Engineer: The target is a DUF5675 domain-containing protein: MELVLKRSYFEKGTNGALFVNGQFLCFTIELPWRENQRNISCIPEGTYEIVARHSKRFQNHLHVQDVKGRSLILIHPANNALKELRGCIAPVSQLADIGEGWNSRESLNKLLILCYRAIELNETITLTIKS

The starting antibody Fv, numbered sequentially along each chain, is: VH: EVQLVQSGAEVKKPGESLKISCKGSGYIIQYIAIGWVRQMPGKGLEWMGYISLYDSKTRYSEKFKVQVTISADKSISTAYLQWSSLKASDTAMYYCARIFVMGDIPSPITVWGQGTLVTVSS VL: DIVMTQTPLSLSVTPGQPASISCRSSQSLLKNPFLNGLHWYLQKPGQSPQLLIYEVSKRASGVPDRFSGSGSGTDFTLKISRVEAEDVGVYYCMQTLQLPLTFGQGTKVEIK

Here is the predicted structure of the unmutated complex.
């Protein structure tokens, strides 16, 4: 299963559109690009493997594998990138402003069902981030 | 690894009640449902309905709606198929099946139980 | 309910020869932009069904490449390029466009 995140970079944040096998699913919010610096930057463009993850804080979510210079980069719920993200990606149903959106949990749930189905069918999931 | 393990074969008389089980193993995620499929002797596969292990929502195929009860015990990841009064025509192999259902949108069946043979004869 | 119609219902094949199974649905199964709603299952003698092909043309894990699926809209085909003894059983198409899930009648494949 192929995910494509098409970004638009801004000074105070990064907005994006997420596609699943070429079909638009939802928007995303991230931190601005700050040279991949930990806690203040979104992650580099490129192709990553995605796996399912569970935690008490975020419940079911996704883990972006093997990000250079970073650890525990997740796809998890958030409606405000600067307040709630430290490099992770948040799906949102609507963009409210740069790095801000709505209904993140609902958008993540749409993505999760497709990802879980793919995992059950023994498919790998890739995320390609570009602009 | 996800597996579905069903209760053993049953030999019953018409009018008796029966409850067969399907226990899931492996991790549980949102929108997991256990469905039931009937296969009458020498016949094809028939979808009966499902129960969500997440929210206990049930949905029956119209044909089976009044003939059986589908239930679950989420604490032990187990679904049940139940008859209040068996008929000879209930003689069949019954499979449980793992699916995902979100907003009434089902996935294909990826995991099947081993089957429970139910024989109903006088 | 979506009706799934398979042809033929029975097929006797010389080992090493090709086999082809058709499945027709009462309505288009390719309306969901994220999910192709046609799948194929094989039930070998004495076994539970197993997923063979999903989403029209994708082989499930461990399925040999002699199995292929194709089709669109309402007409779908499963092909076996060279039938082997282990391929005997009943083949079912099944739709996931909507509930209830519905299967074709099955195609029994035998070696002659």
């Amino acid at each position: 299963m192929e995910l494509v995140l098409k970004r638009s970079y801004f000074e105070k944040g990064t907005n994006g559109a997420l596609f699943v096998n070429g079909q638009f699913l939802c928007f995303t919010i991230e931190l601005p690009w700050r040279e991949n610096q930990r806690n203040i930057s979104c992650i580099p463009e490129g192709t990553y493997e995605i796996v399912a993850r569970h935690s008490k804080r975020f419940q079911n979510h996704l883990h972006v594998q093997d990000v250079k210079g970073r650890s525990l980069i997740l796809i998890h719920p958030a409606n405000n990138a600067l307040k709630e993200l430290r490099g992770c990606i948040a799906p949102v149903s609507q963009l409210a402003d740069i790095g801000e959106g709505w209904n993140s949990r609902e958008s993540l749930n749409k993505l999760l069902i497709l990802c879980y189905r793919a995992i059950e069918l023994n498919e790998t999931i890739t995320l390609t981030i570009k602009s | 690894e996800v597996q579905l393990v069903q209760s053993g074969a049953e030999v019953k008389k018409p009018g008796e009640s029966l409850k067969i089980s399907c226990k899931g193993s492996g991790y549980i995620i949102q929108y997991i449902a256990i469905g039931w499929v009937r296969q009458m002797p020498g016949k094809g596969l028939e979808w009966m309905g499902y129960i969500s292990l997440y929210d206990s929502k049930t949905r029956y195929s119209e044909k089976f709606k009044v003939q059986v009860t589908i239930s679950a015990d989420k604490s032990i990841s187990t679904a049940y198929l139940q008859w209040s009064s068996l008929k000879a025509s209930d003689t069949a192999m019954y499979y449980c099946a793992r699916i995902f259902v979100m907003g009434d949108i089902p996935s294909p069946i990826t995991v099947w139980g081993q089957g429970t043979l139910v024989t109903v004869s006088s | 309910d979506i009706v799934m119609t398979q042809t033929p219902l029975s097929l006797s094949v010389t080992p090493g020869q090709p086999a082809s199974i058709s499945c027709r649905s009462s309505q288009s199964l390719l309306k969901n932009p994220f999910l192709n709603g046609l799948h194929w299952y094989l039930q070998k003698p004495g076994q539970s069904p197993q997923l063979l092909i999903y989403e029209v043309s994708k082989r499930a894990s461990g399925v040999p490449d002699r199995f292929s699926g194709s089709g669109s809209g309402t007409d779908f085909t499963l092909k076996i390029s060279r039938v082997e003894a282990e391929d005997v059983g009943v083949y079912y198409c099944m739709q996931t466009l909507q509930l209830p899930l519905t299967f074709g009648q099955g195609t029994k494949v035998e070696i002659k």

Analyst: All structures and binding outcomes here are computed predictions, not experimental measurements.

Engineer: Take H: and L: as the antibody's heavy and light chains, and unprefixed residues as the target's. Would H:M102Y disrupt binding?

Analyst: No, it is predicted to enhance binding, and this mutant becomes the parent sequence. The methionine in CDR-H3 lies against helix residues N109, K110 and I113, while tyrosine meets only I113 in this model. The contacts don't explain the gain.

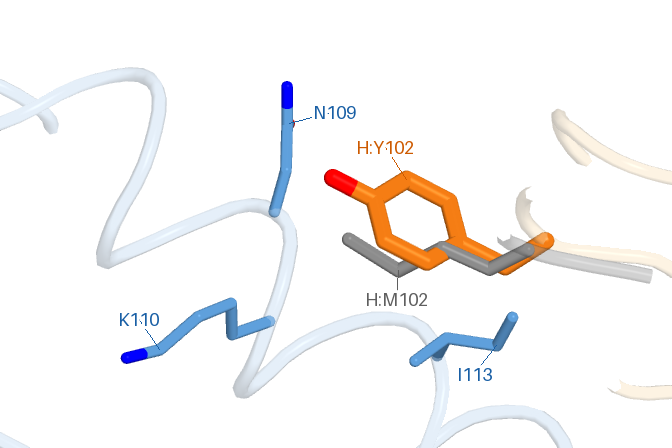
H:M102Y, with the old side chain gray, the new one orange, and target residues N109, K110 and I113 blue. The close-ups each come from a single predicted structure, whose polar contacts are dashed; the discussion ignores those that don't recur across predictions.

Engineer: Does H:F100L do anything to binding at all?

Analyst: Yes, it strengthens predicted binding and is carried forward. Leucine keeps this CDR-H3 position's contacts with Y116, R117 and E120 and adds I113, while H:Y31 now reaches Y116. The smaller, branched side chain may fit the helix more comfortably than a ring.

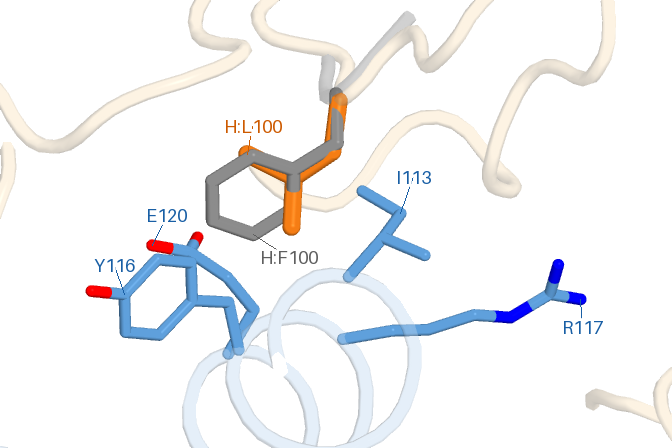
H:F100L beside target residues I113, Y116, R117 and E120.

Engineer: Would the H:Y102N mutant bind less well than the parent sequence?

Analyst: No, it is expected to bind about as well, and tyrosine stays. In the current parent, tyrosine touches N109 and I113. Asparagine keeps only I113, and H:Y31 loses its hydrogen bond to N109, so neither that bond nor a ring at H:102 seems essential.

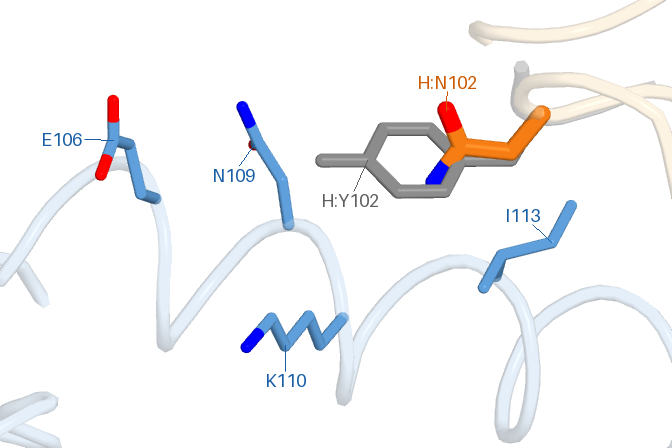
H:Y102N with target residues E106, N109, K110 and I113.

Engineer: Is the H:Y27H mutant going to bind worse?

Analyst: No, about equally in the prediction, so the parent sequence stands. Neither residue at this CDR-H1 position makes lasting contact with the target, which probably explains the indifference.

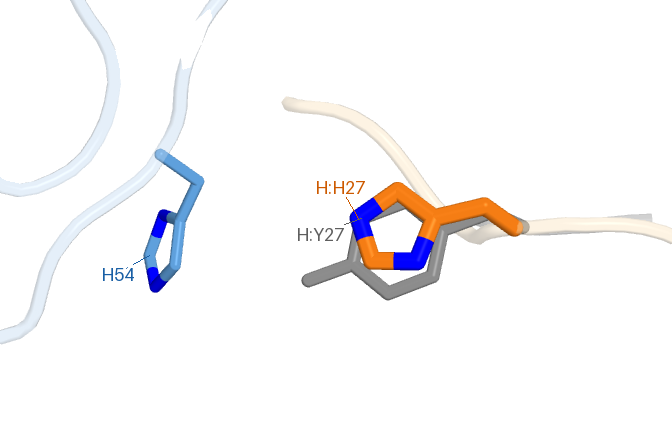
H:Y27H shown with the target's histidine H54.

Engineer: Would L:S61E disrupt binding?

Analyst: No, predicted binding looks undisturbed, and the change isn't kept. The CDR-L2 serine only grazes loop residue N122. Glutamate rests against it, and H:R98 gains packing against E120, but these additions apparently matter little.

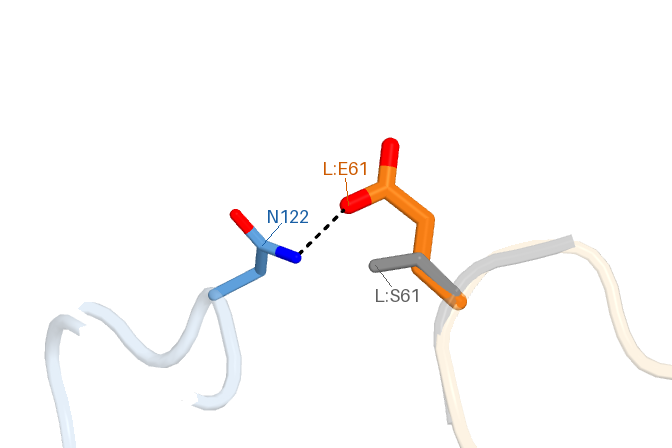
L:S61E beside target residue N122.

Engineer: Does L:L35E affect binding at all?

Analyst: Yes, it weakens modelled binding, so leucine stays. Both side chains at this CDR-L1 position contact L114 and R117. Glutamate adds a salt bridge to R117, but the one between L:K58 and E123 disappears. That loss, or the cost of stripping water from a charge beside nonpolar L114, may outweigh the new pairing.

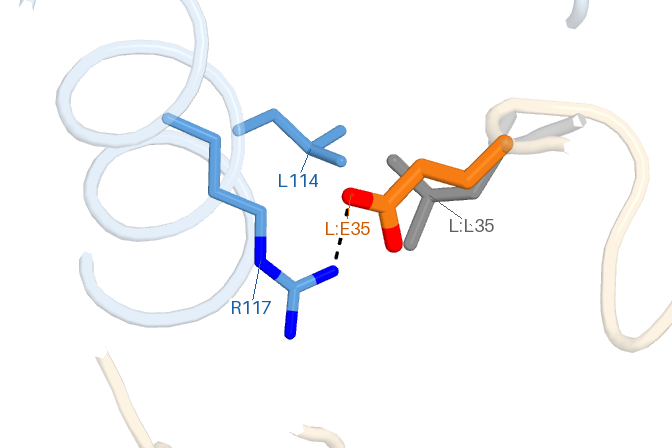
L:L35E with target residues L114 and R117.

Engineer: Would the H:L100W mutant bind less well than the parent sequence?

Analyst: Yes, far less well by prediction, and it is dropped. Tryptophan retains I113, Y116 and E120, even hydrogen bonding to E120, but gives up R117. Elsewhere, H:Q30 loses its hydrogen bond to N60, H:Y102 trades N109 for K110, and H:Y27 meets Y116. These shifts suggest that the bulky ring pushes the surrounding loops out of position.

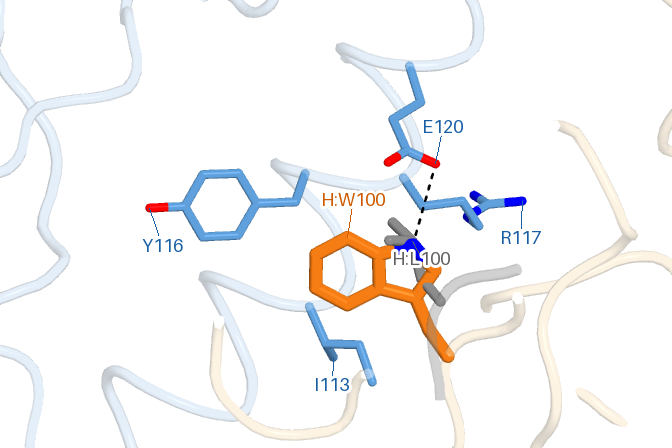
H:L100W among target residues I113, Y116, R117 and E120.

Engineer: Is the H:T110I mutant going to bind worse?

Analyst: Yes, it is predicted to bind worse, so threonine remains. This CDR-H3 residue hydrogen bonds to E120 and leans on L121. Isoleucine touches both but has no hydroxyl, so it probably suffers from putting hydrocarbon where the carboxylate had a polar partner.

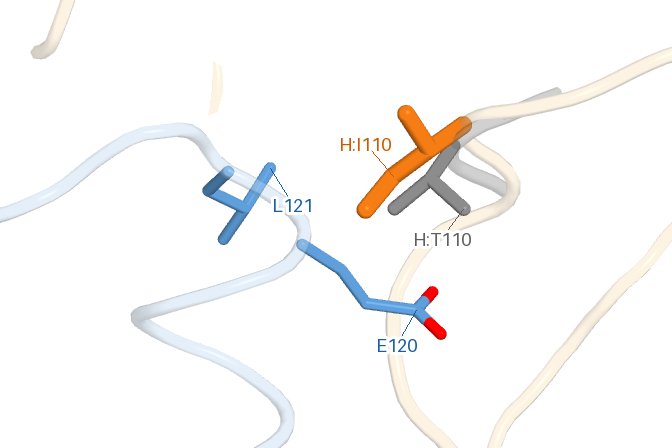
H:T110I next to target residues E120 and L121.

Engineer: Would H:Y31F disrupt binding?

Analyst: No, it enhances computed binding and joins the parent sequence. The CDR-H1 tyrosine hydrogen bonds to N109 and sits against I113 and Y116. Phenylalanine gives up that bond but nestles against N109, L112, I113 and Y116. Meanwhile H:Q30 gains a hydrogen bond to N109, and H:Y102 reaches K110. Removing the hydroxyl seems to let the ring settle onto the nonpolar patch while a neighbour satisfies N109.

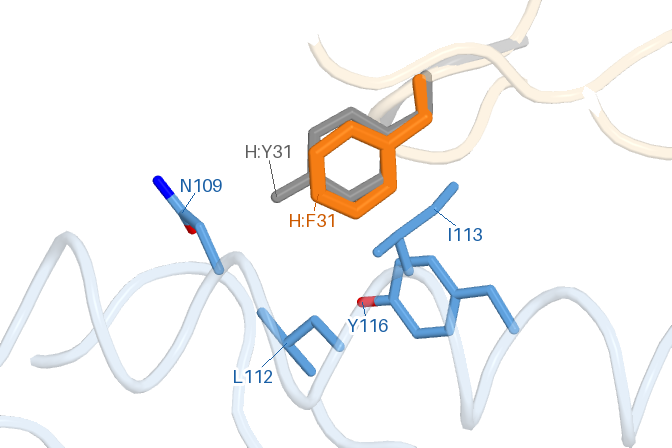
H:Y31F with target residues N109, L112, I113 and Y116.

Engineer: Does L:Y54W do anything to binding?

Analyst: Yes, it greatly weakens predicted binding and is discarded. This framework tyrosine contacts L121 and E123 and hydrogen bonds to E123. Tryptophan keeps the packing without the bond. A close approach of like charges between L:E55 and E123 also goes, but the lost hydroxyl or added bulk apparently matters more.

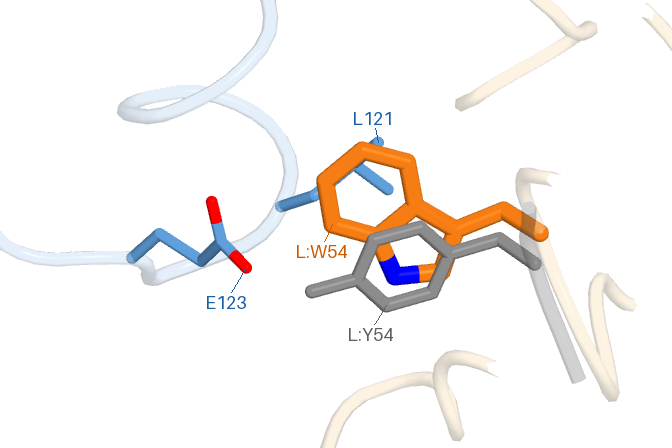
L:Y54W beside target residues L121 and E123.

Engineer: Would the H:F31H mutant bind less well than the parent sequence?

Analyst: Yes, less well in the model, so phenylalanine stays. Histidine leaves the patch of N109, L112, I113 and Y116 and merely brushes N60. H:Q30 loses its bond to N109, and H:Y102 shifts from N109 and K110 to Y116. A smaller, more polar ring seems a poor match for this surface.

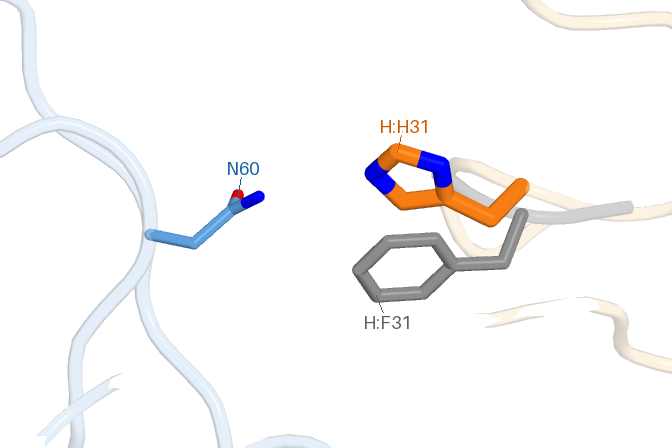
H:F31H with target residue N60, the old binder overlaid on the new pose.

Engineer: Is the H:L100E mutant going to bind worse?

Analyst: Yes, it is expected to bind far worse, and leucine is retained. Leucine lies against Y116, R117 and E120, whereas the mutant cannot be placed reliably, leaving its contacts unknown. Repulsion from E120 is plausible, but only an inference.

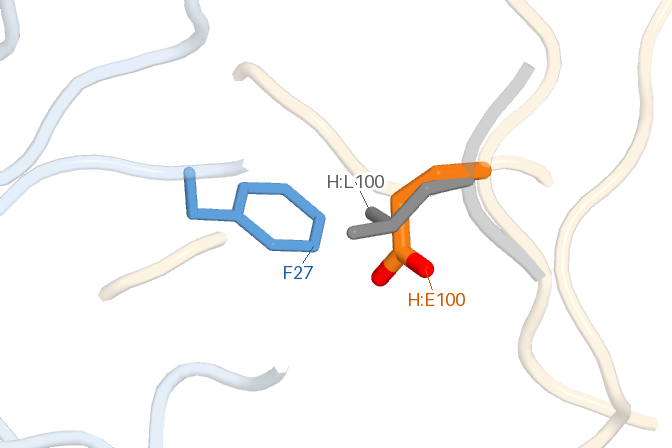
H:L100E with target residue F27, the old binder superimposed on the new pose.

Engineer: Would L:F34K disrupt binding?

Analyst: Yes, predicted binding suffers, and the parent sequence is unchanged. The CDR-L1 phenylalanine spans strand residues V20, Q23, F24 and L25, plus helix residue L114. Lysine holds only Q23, through packing and a backbone hydrogen bond. A flexible, charged side chain probably cannot replace a ring in this largely hydrophobic site.

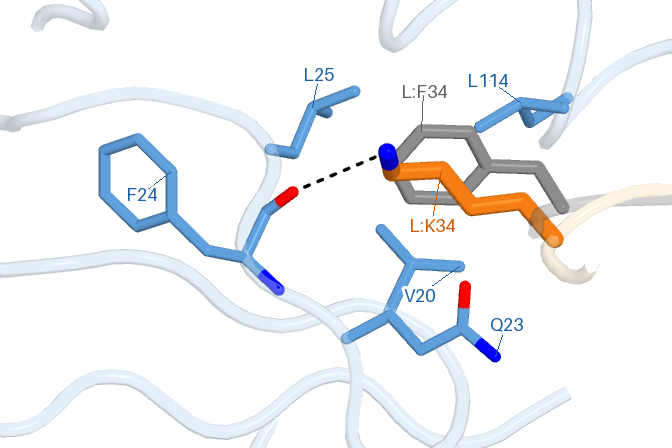
L:F34K among target residues V20, Q23, F24, L25 and L114.

Engineer: Does H:F31S make any difference to binding?

Analyst: Yes, it weakens computed binding and is set aside. Serine keeps no consistent hold on the target where phenylalanine covers N109, L112, I113 and Y116. The bond from H:Q30 to N109 goes too, and a new backbone hydrogen bond from H:P106 to R117 apparently doesn't compensate. As with histidine, lost nonpolar packing is the likely cause.

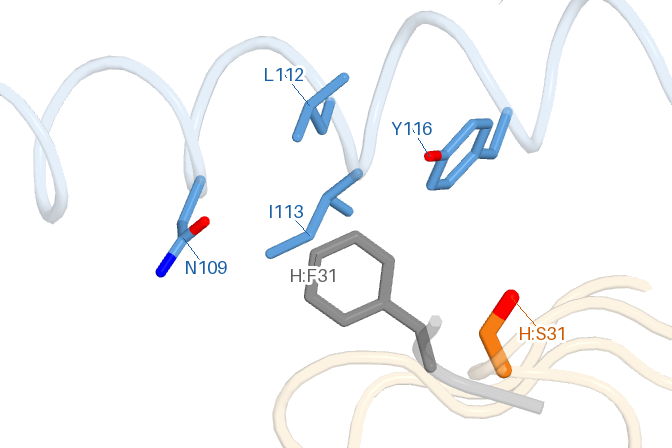
H:F31S with target residues N109, L112, I113 and Y116.

Engineer: Would the H:S107L mutant bind less well than the parent sequence?

Analyst: Yes, less well by prediction, so serine stays. This CDR-H3 serine touches R117, and leucine reaches I113 as well. However, H:L100 loses contact with R117, and positively charged L:K58 ends up near that arginine. The extra bulk may disturb the arrangement around R117.

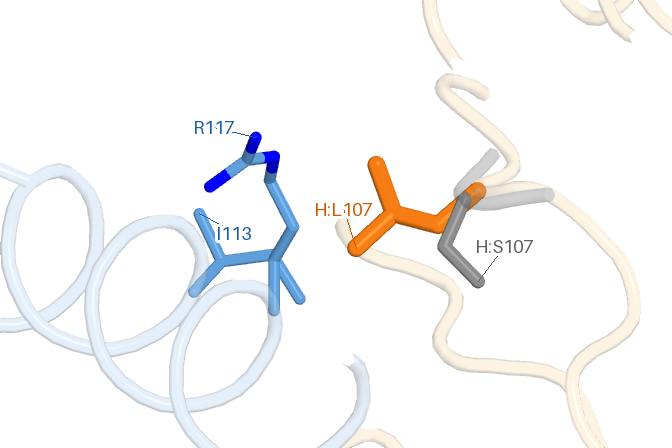
H:S107L beside target residues I113 and R117.

Engineer: Which design comes out best overall?

Analyst: The one carrying H:M102Y, H:F100L and H:Y31F. It is predicted to bind far better than the start, with a confidently modelled interface. Its sequence is: VH: EVQLVQSGAEVKKPGESLKISCKGSGYIIQFIAIGWVRQMPGKGLEWMGYISLYDSKTRYSEKFKVQVTISADKSISTAYLQWSSLKASDTAMYYCARILVYGDIPSPITVWGQGTLVTVSS VL: DIVMTQTPLSLSVTPGQPASISCRSSQSLLKNPFLNGLHWYLQKPGQSPQLLIYEVSKRASGVPDRFSGSGSGTDFTLKISRVEAEDVGVYYCMQTLQLPLTFGQGTKVEIK

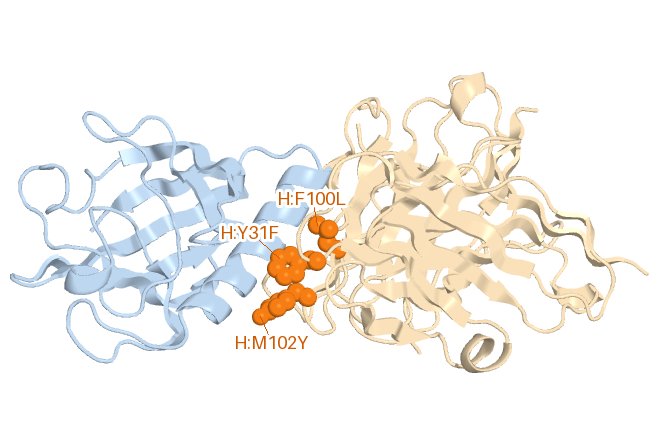
The whole final complex, with the target pale blue, the binder pale orange, and side chains that differ from the start as orange spheres.

Engineer: What does this target want from a binder?

Analyst: The predictions favor well-fitted nonpolar side chains along the helix bearing I113 and Y116, with phenylalanine at H:31 and leucine at H:100. They also favor L:F34 against the neighbouring strand residues, leucine at L:35 and a small serine at H:107. Tyrosine improves on methionine at H:102, though asparagine does about as well as tyrosine.

At the acidic residues, they favor hydroxyl partners, H:T110 for E120 and L:Y54 for E123, alongside salt bridges from H:R98 and L:K58. H:27 and L:61 tolerate the changes tried.

The predictions argue against charges at H:100, L:34 and L:35, smaller polar residues at H:31, extra bulk at H:100 or H:107, and giving up those hydroxyls for larger hydrophobic groups.